# Fitting an antibody to a helical patch on a DUF402 protein

A phenylalanine on a target helix sits in the middle of this site, where both chains of the starting antibody Fv reach it. The target is a DUF402 domain-containing protein from Thermoactinomycetaceae, and it surrounds that ring with other aromatics, prolines and glutamates. All structures and outcomes here are computed predictions, and none comes from an assay.

Target sequence: MIPKKGDTIRIESLKYGNLMHRAWKKSVILLPGEPLVLANYNAKVVEKNGVEWDFPGLAICLFSKRDWFHTVILYDDQFRLKEYYCNIASPYWWDEAGKTLCYIDYDWDLIVKPDWHYQWVDGDEFEANRLHYGYPQTVVDSVNRAKQELEGRVLRQEEPFSPEFAPFWYHQYLMLKTEAG

Starting antibody: VH: DVQLQESGPSLVKPSQTLSLTCSVTGDSITRRGWSWIRKFPGNRLEYMGYVSYNGLIFYNPSLKSRISITRDTSKNQYYLDLNSVTTEDTATYYCANGGADYWGQGTLVTVSA VL: DIVLTQSPATLSVTPGNSVSLSCRASQSVNIYLHWYQQKSHESPRLLIKYAKTRESGIPSRFRGRGRGTRFRLSINSVETEDFGMYFCQQLQLLPFTFGGGTKLEIK

In silico complex, binder last:
Amino acid sequence: MIPKKGDTIRIESLKYGNLMHRAWKKSVILLPGEPLVLANYNAKVVEKNGVEWDFPGLAICLFSKRDWFHTVILYDDQFRLKEYYCNIASPYWWDEAGKTLCYIDYDWDLIVKPDWHYQWVDGDEFEANRLHYGYPQTVVDSVNRAKQELEGRVLRQEEPFSPEFAPFWYHQYLMLKTEAG
Amino acid sequence: DVQLQESGPSLVKPSQTLSLTCSVTGDSITRRGWSWIRKFPGNRLEYMGYVSYNGLIFYNPSLKSRISITRDTSKNQYYLDLNSVTTEDTATYYCANGGADYWGQGTLVTVSA
Amino acid sequence: DIVLTQSPATLSVTPGNSVSLSCRASQSVNIYLHWYQQKSHESPRLLIKYAKTRESGIPSRFRGRGRGTRFRLSINSVETEDFGMYFCQQLQLLPFTFGGGTKLEIK
Repeated sequence: MIPKKGDTIRIESLKYGNLMHRAWKKSVILLPGEPLVLANYNAKVVEKNGVEWDFPGLAICLFSKRDWFHTVILYDDQFRLKEYYCNIASPYWWDEAGKTLCYIDYDWDLIVKPDWHYQWVDGDEFEANRLHYGYPQTVVDSVNRAKQELEGRVLRQEEPFSPEFAPFWYHQYLMLKTEAG
Repeated sequence: DVQLQESGPSLVKPSQTLSLTCSVTGDSITRRGWSWIRKFPGNRLEYMGYVSYNGLIFYNPSLKSRISITRDTSKNQYYLDLNSVTTEDTATYYCANGGADYWGQGTLVTVSA
Repeated sequence: DIVLTQSPATLSVTPGNSVSLSCRASQSVNIYLHWYQQKSHESPRLLIKYAKTRESGIPSRFRGRGRGTRFRLSINSVETEDFGMYFCQQLQLLPFTFGGGTKLEIK
């Protein structure tokens, strides 16, 4: 199955060694290329223990086949930018059926606020998991390069960290929603 | 430093197509979104349209049937075509980045018989 | 479309005095409101981004404030180079509309 605009897919976040961590059951493709852009609204989330819960609101996710991070635009209940949540992670891949987007979560997260202040979080989790899972040096190097690239984009206000980006993707989401009826 | 320069005709006849080029230096057009904005006599500004970093388009609905924005990444340029112009399209046309942090010099286009 | 209403349309001031310009949005734009200055025969110049943040190189006498639907641009001790047009623009929702402008002129 070749992913196309409007297709519904599942997202699976894995820990190193392909261990299921968390899944989002239903996301719609807004852009099938590079980056791959997805949206979910009131997404049903599945934890590794099988517990399901609803993540409230709109999230628009940008994934890359090359970059060791992906970006989630989180919107508030009036569809204004709430924050960017950027996860340091492997490039994504598709499962064999082409219906589930998979990545390995590498623990670090960057939170970027609407005024462009930012904060790195979960670095202690990265250090613990690096030792526990035995991350190879190539992974560590890729994570460090990704952190430097992502922080640099915030500092230079390069996409996705520009004022037009969240409104543009919200507009794309509305256009798709109207078309699907 | 990023610089934007508009180029194109300063005079266009009614019913013709207004075609402008924005040449971008100091940054790749694939790193940002880009816009066209015009200022009418009497100081009214209109946001005309936007092209995203990966080539996706927004057109202001007031211009939807007449406007086209394209780009050529190999030349680091993006373009405005406005069809079927009237004297009401007389304005100074600006290119700008998507967030309008920086603008070109502007080019006055007069639509007159 | 989000409508931005700027007031007053014209503001006459003697250099050295302080002024405040208003921009009101028809619906919330959160902090996504920019202020521009445009002098005759020049391009718009970004003064304040995200309601409150001065752009690099903008004098500290320019101060922005507000959130949601009501915004102000203050100029403390107006200087002769400050005369010109001032526009607000919202970046919350496409199209990114502009206000009608306030002309700041010498009294």

Numbering runs sequentially along each chain. Antibody residues are marked heavy-chain or light-chain.

## The helix face at F168 and H171

The first step is heavy-chain F to Y at position 58, in CDR-H2, and the modelled interface improves. The phenylalanine rests on target H171, while the tyrosine reaches both H171 and F168. Light-chain Y32 also picks up target P114. Fuller coverage of the helix is a plausible reason for the gain, and the mutation enters the working design.

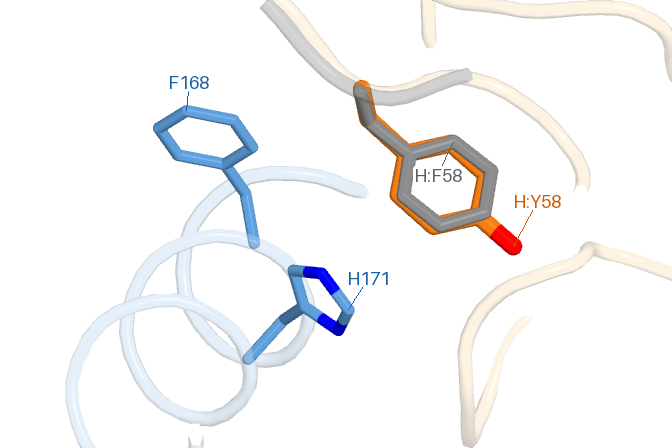
Heavy-chain F to Y at position 58 beside target F168 and H171, with the old side chain gray, the new one orange and target residues blue. In every panel, a dashed line is a polar contact in that particular model; some don't hold up in repeat predictions, and the text doesn't count them.

Next comes light-chain L to F at position 94, in CDR-L3. The modelled interface deteriorates sharply. Leucine lies against target F168, but with phenylalanine the antibody has no reliable predicted placement. A larger, rigid ring may fit this spot poorly, so leucine stays.

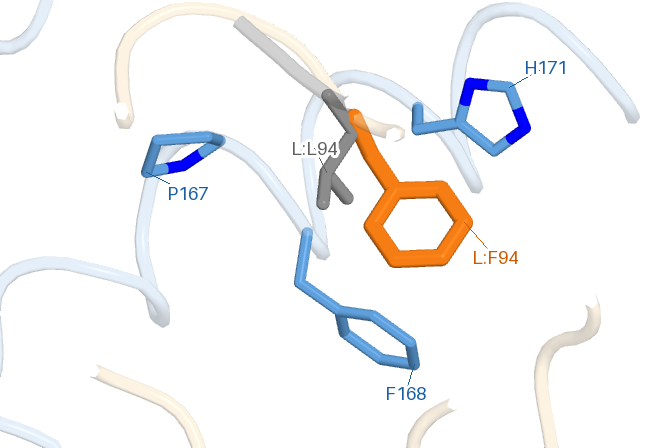
Light-chain L to F at position 94, with target P167, F168 and H171.

## Around E159 and P114

With heavy-chain G to Y at position 33, in CDR-H1, the modelled interface deteriorates badly. The glycine backbone hydrogen-bonds to target E159, whereas the tyrosine variant yields no trustworthy complex. There is probably too little room for a ring, and glycine is retained.

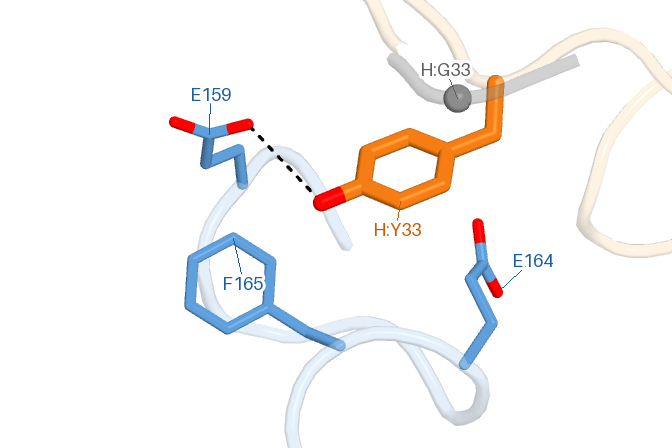
Heavy-chain G to Y at position 33, with target E159, E164 and F165.

The next step pairs heavy-chain Y to R at position 53 with light-chain Y to F at position 32, and the modelled interface improves greatly. In CDR-H2, tyrosine lies across target P35, E159 and F165, while arginine concentrates on E159 and forms a salt bridge. In CDR-L1, removing the hydroxyl costs a hydrogen bond to the target P114 backbone. The ring still touches P114 and trades L81 for W116 and P163, nonpolar company that suits phenylalanine.

Elsewhere, CDR-H2 gains contacts with target L31 and Q172. CDR-H1 loses its bonds to target Q157 and E158, along with a like-charge approach to R156. Either mutation could drive the gain, and both carry forward.

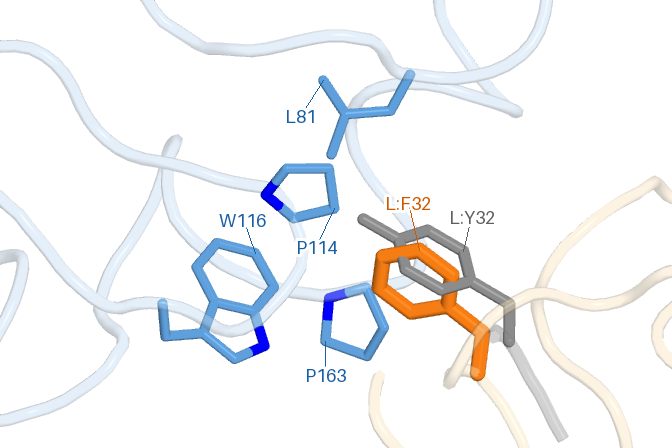
Light-chain Y to F at position 32, with target L81, P114, W116 and P163.

## The central helix and the R80 edge

Heavy-chain R to H at position 32 comes with heavy-chain Y to Q at position 50. Here the modelled interface deteriorates. The CDR-H1 arginine only grazes target E159, and histidine finds no lasting partner. The CDR-H2 tyrosine covers target E164 and F168, while glutamine keeps only F168. Losing the broad ring seems the likelier cost, though the pair cannot be separated. Neither is kept.

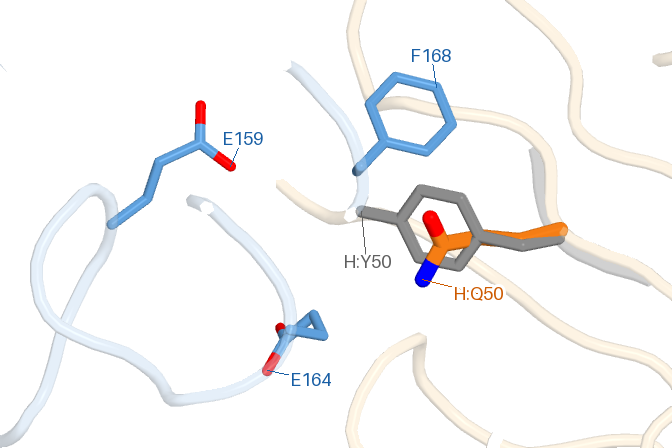
Heavy-chain Y to Q at position 50, with target E159, E164 and F168.

When light-chain S to G at position 28 accompanies light-chain L to F at position 94, the modelled interface deteriorates severely. Glycine preserves the CDR-L1 backbone hydrogen bond to target R80. Leucine now rests on target P167, and phenylalanine touches both P167 and F168. These contacts do not explain the loss, although it echoes the earlier result for this phenylalanine alone. Both mutations are dropped.

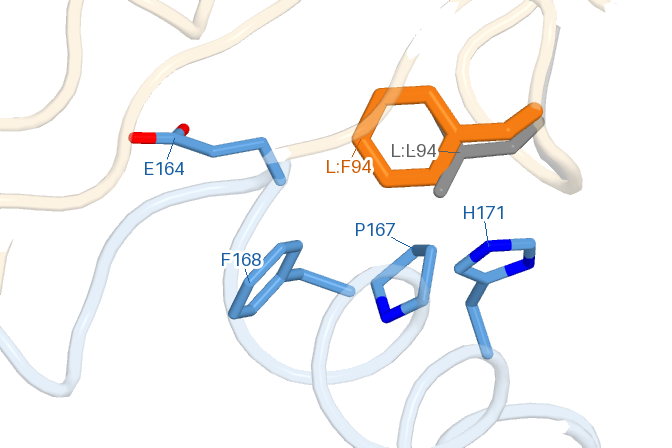
Light-chain L to F at position 94, with target E164, P167, F168 and H171.

Heavy-chain S to L at position 52, in CDR-H2, improves the modelled interface. Serine meets only target F168, whereas leucine spans E159, F165, F168 and W169, apparently filling an aromatic hollow. Heavy-chain R53 loses its salt bridge, and CDR-H2 gives up some packing on target L31 and Q172. Meanwhile, heavy-chain R31 regains its salt bridge to target E158, close to the positive R156. Leucine joins the working design.

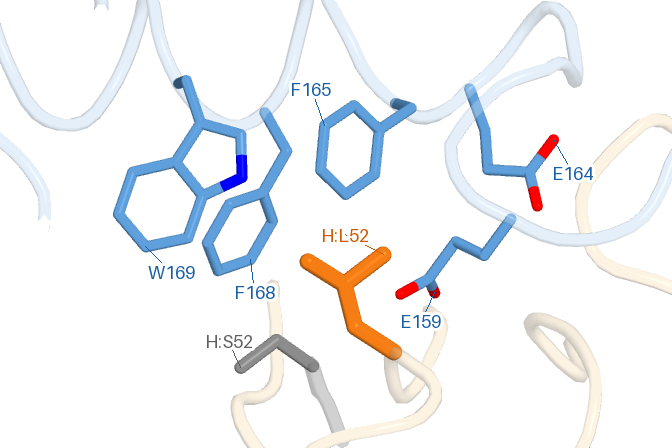
Heavy-chain S to L at position 52, with target E159, E164, F165, F168 and W169.

Combine light-chain S to D at position 28 with light-chain L to F at position 94, and the modelled interface deteriorates. Aspartate turns a hydrogen bond with target R80 into a salt bridge, and heavy-chain Y58 gains a hydrogen bond to target H171. However, phenylalanine holds no stable contact where leucine touches target P167 and H171. That loss may outweigh the new charge pair. The working design takes neither mutation.

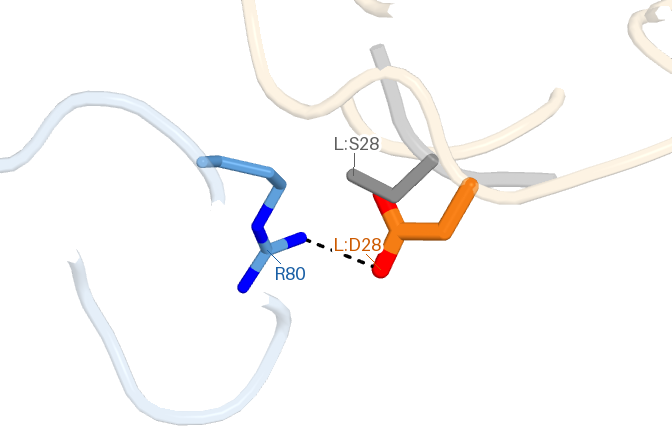
Light-chain S to D at position 28, with target R80.

## E164 and the neighbouring aromatics

Heavy-chain G to S at position 98 is tried with light-chain F to M at position 96, and the modelled interface deteriorates steeply. In CDR-H3, glycine just brushes target E164, while serine presses against it and forms a hydrogen bond. In CDR-L3, methionine keeps the phenylalanine's contact with target E164 but loses P167. CDR-H1 also sheds contacts with target R156, E158 and E159. The missing ring or a disturbed glycine loop could be responsible, and both original residues stay.

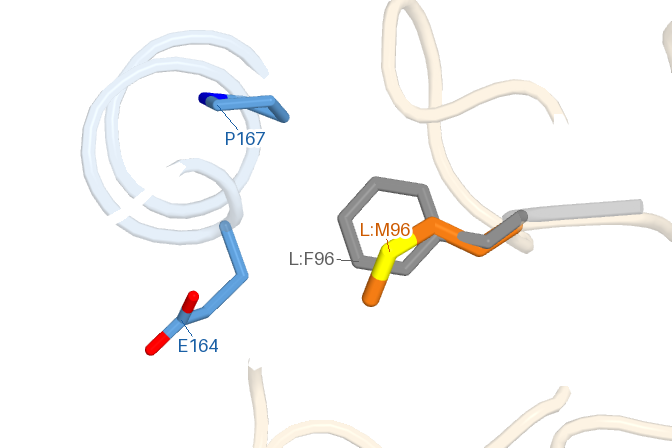
Light-chain F to M at position 96, with target E164 and P167.

Another step makes heavy-chain L to N at position 52 and heavy-chain Y to M at position 58. A large deterioration of the modelled interface follows. Asparagine retains target F168 but lets go of E159, F165 and W169, while methionine keeps H171 and loses F168. Light-chain L94 gains target F168, but heavy-chain R31 and Y50 lose hydrogen bonds to the target backbone. Thinner coverage of the aromatics is the likely cause, and the pair is discarded.

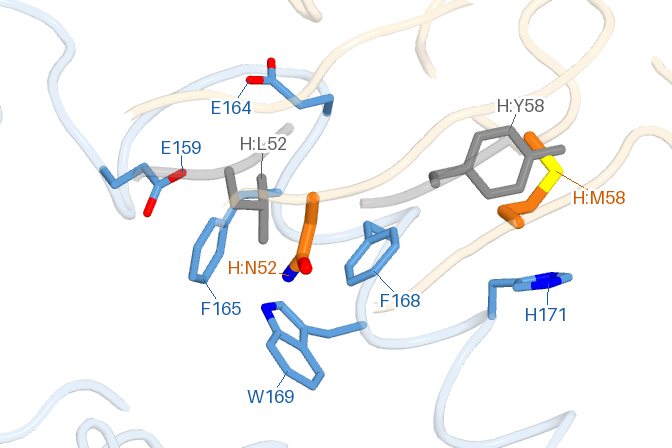
Heavy-chain L to N at position 52 and Y to M at position 58, with target E159, E164, F165, F168, W169 and H171.

## The light-chain side: P114, W116 and R80

Light-chain F to S at position 32 leaves the modelled interface about level. Phenylalanine now leans on target L81 and P114, and serine makes no persistent contact. That packing therefore seems dispensable in this background, though the working design keeps phenylalanine.

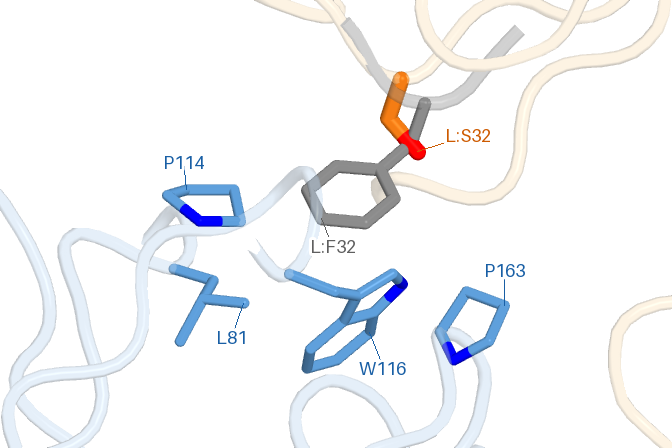
Light-chain F to S at position 32, with target L81, P114, W116 and P163.

After light-chain Y to W at position 50, in CDR-L2, the modelled interface is essentially unchanged. Tyrosine hydrogen-bonds to target W116 and lies against W116 and P163. Tryptophan keeps only the W116 packing, and some CDR-H1 contacts disappear. The contacts do not show why these losses cost so little. Tyrosine remains.

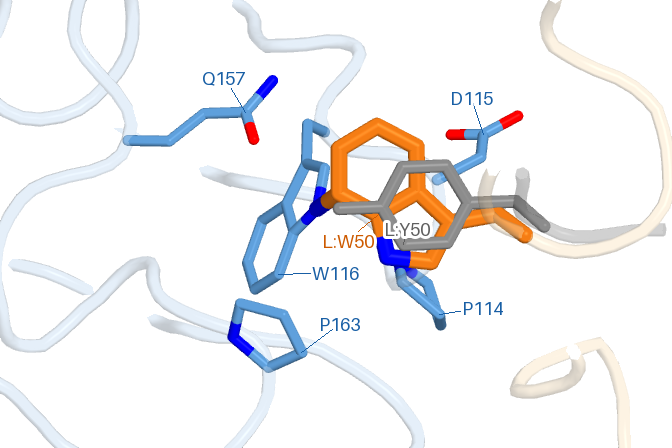
Light-chain Y to W at position 50, with target P114, D115, W116, Q157 and P163.

For light-chain S to R at position 28, the modelled interface holds steady. Serine hydrogen-bonds to target R80, and arginine does so through its backbone, while light-chain L93 gains contact with R80. A backbone bond needs no particular side chain, which may help explain the tolerance. Serine is retained.

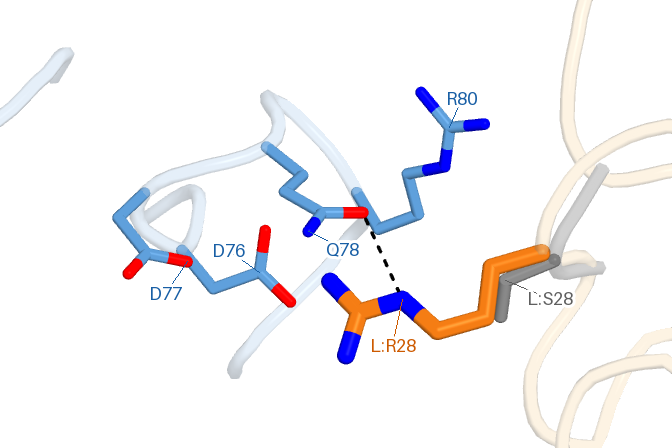
Light-chain S to R at position 28, with target D76, D77, Q78 and R80.

## Between E159 and E164

Heavy-chain G to A at position 33 makes little difference to the modelled interface. Glycine skims target E159 and E164, and alanine settles against E164. A methyl group apparently fits where tyrosine does not, but it brings no clear benefit and is not adopted.

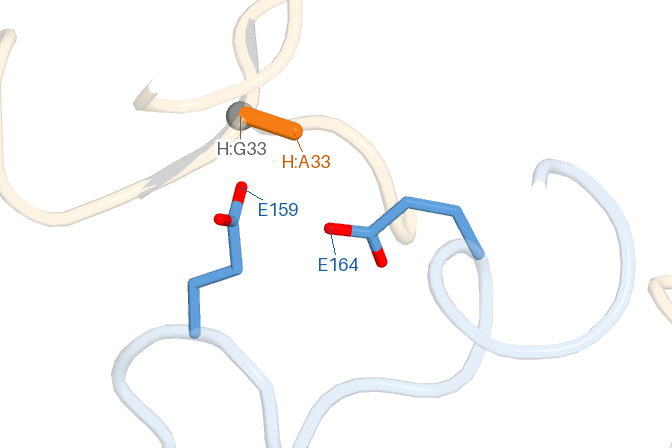
Heavy-chain G to A at position 33, with target E159 and E164.

With heavy-chain Y to R at position 50, the modelled interface deteriorates drastically. Tyrosine covers target E164 and F168 and hydrogen-bonds to the E164 backbone, while the arginine variant cannot be placed with confidence. A positive charge near a glutamate seems a poor substitute for the ring's shape, so tyrosine stays.

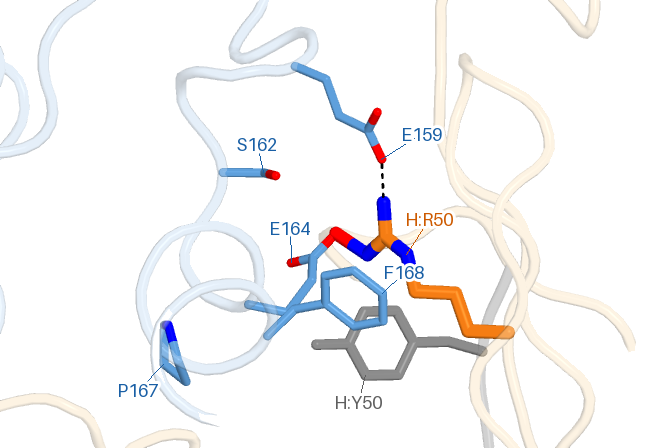
Heavy-chain Y to R at position 50, with target E159, S162, E164, P167 and F168.

## The whole interface

The best design carries heavy-chain S to L at position 52, Y to R at position 53 and F to Y at position 58, plus light-chain Y to F at position 32. Its modelled interface improves greatly on the start and is predicted with confidence.

Final antibody: VH: DVQLQESGPSLVKPSQTLSLTCSVTGDSITRRGWSWIRKFPGNRLEYMGYVLRNGLIYYNPSLKSRISITRDTSKNQYYLDLNSVTTEDTATYYCANGGADYWGQGTLVTVSA VL: DIVLTQSPATLSVTPGNSVSLSCRASQSVNIFLHWYQQKSHESPRLLIKYAKTRESGIPSRFRGRGRGTRFRLSINSVETEDFGMYFCQQLQLLPFTFGGGTKLEIK

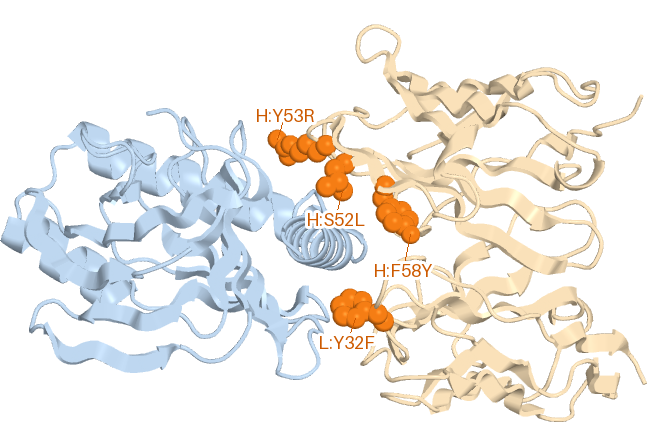
The final complex, with the target pale blue, the antibody pale orange and the side chains that differ from the start as orange spheres.

The predictions favor hydrophobic and aromatic coverage of target F168 and its neighbours, supplied by tyrosines at heavy-chain positions 50 and 58 and leucine at 52, alongside the unvaried heavy-chain L56. Arginine at heavy-chain position 53 plausibly suits target E159, although its contribution is never isolated. Near target P167, they favor leucine over phenylalanine at light-chain position 94 and, less certainly, phenylalanine at light-chain position 96 with glycine at heavy-chain position 98.

Light-chain positions 28, 32 and 50 tolerate the single mutations tried. The predictions argue against a bulky residue at heavy-chain position 33, against replacing the central ring at heavy-chain position 50 with arginine, and against giving up packing on the helix in exchange for an extra hydrogen bond or salt bridge.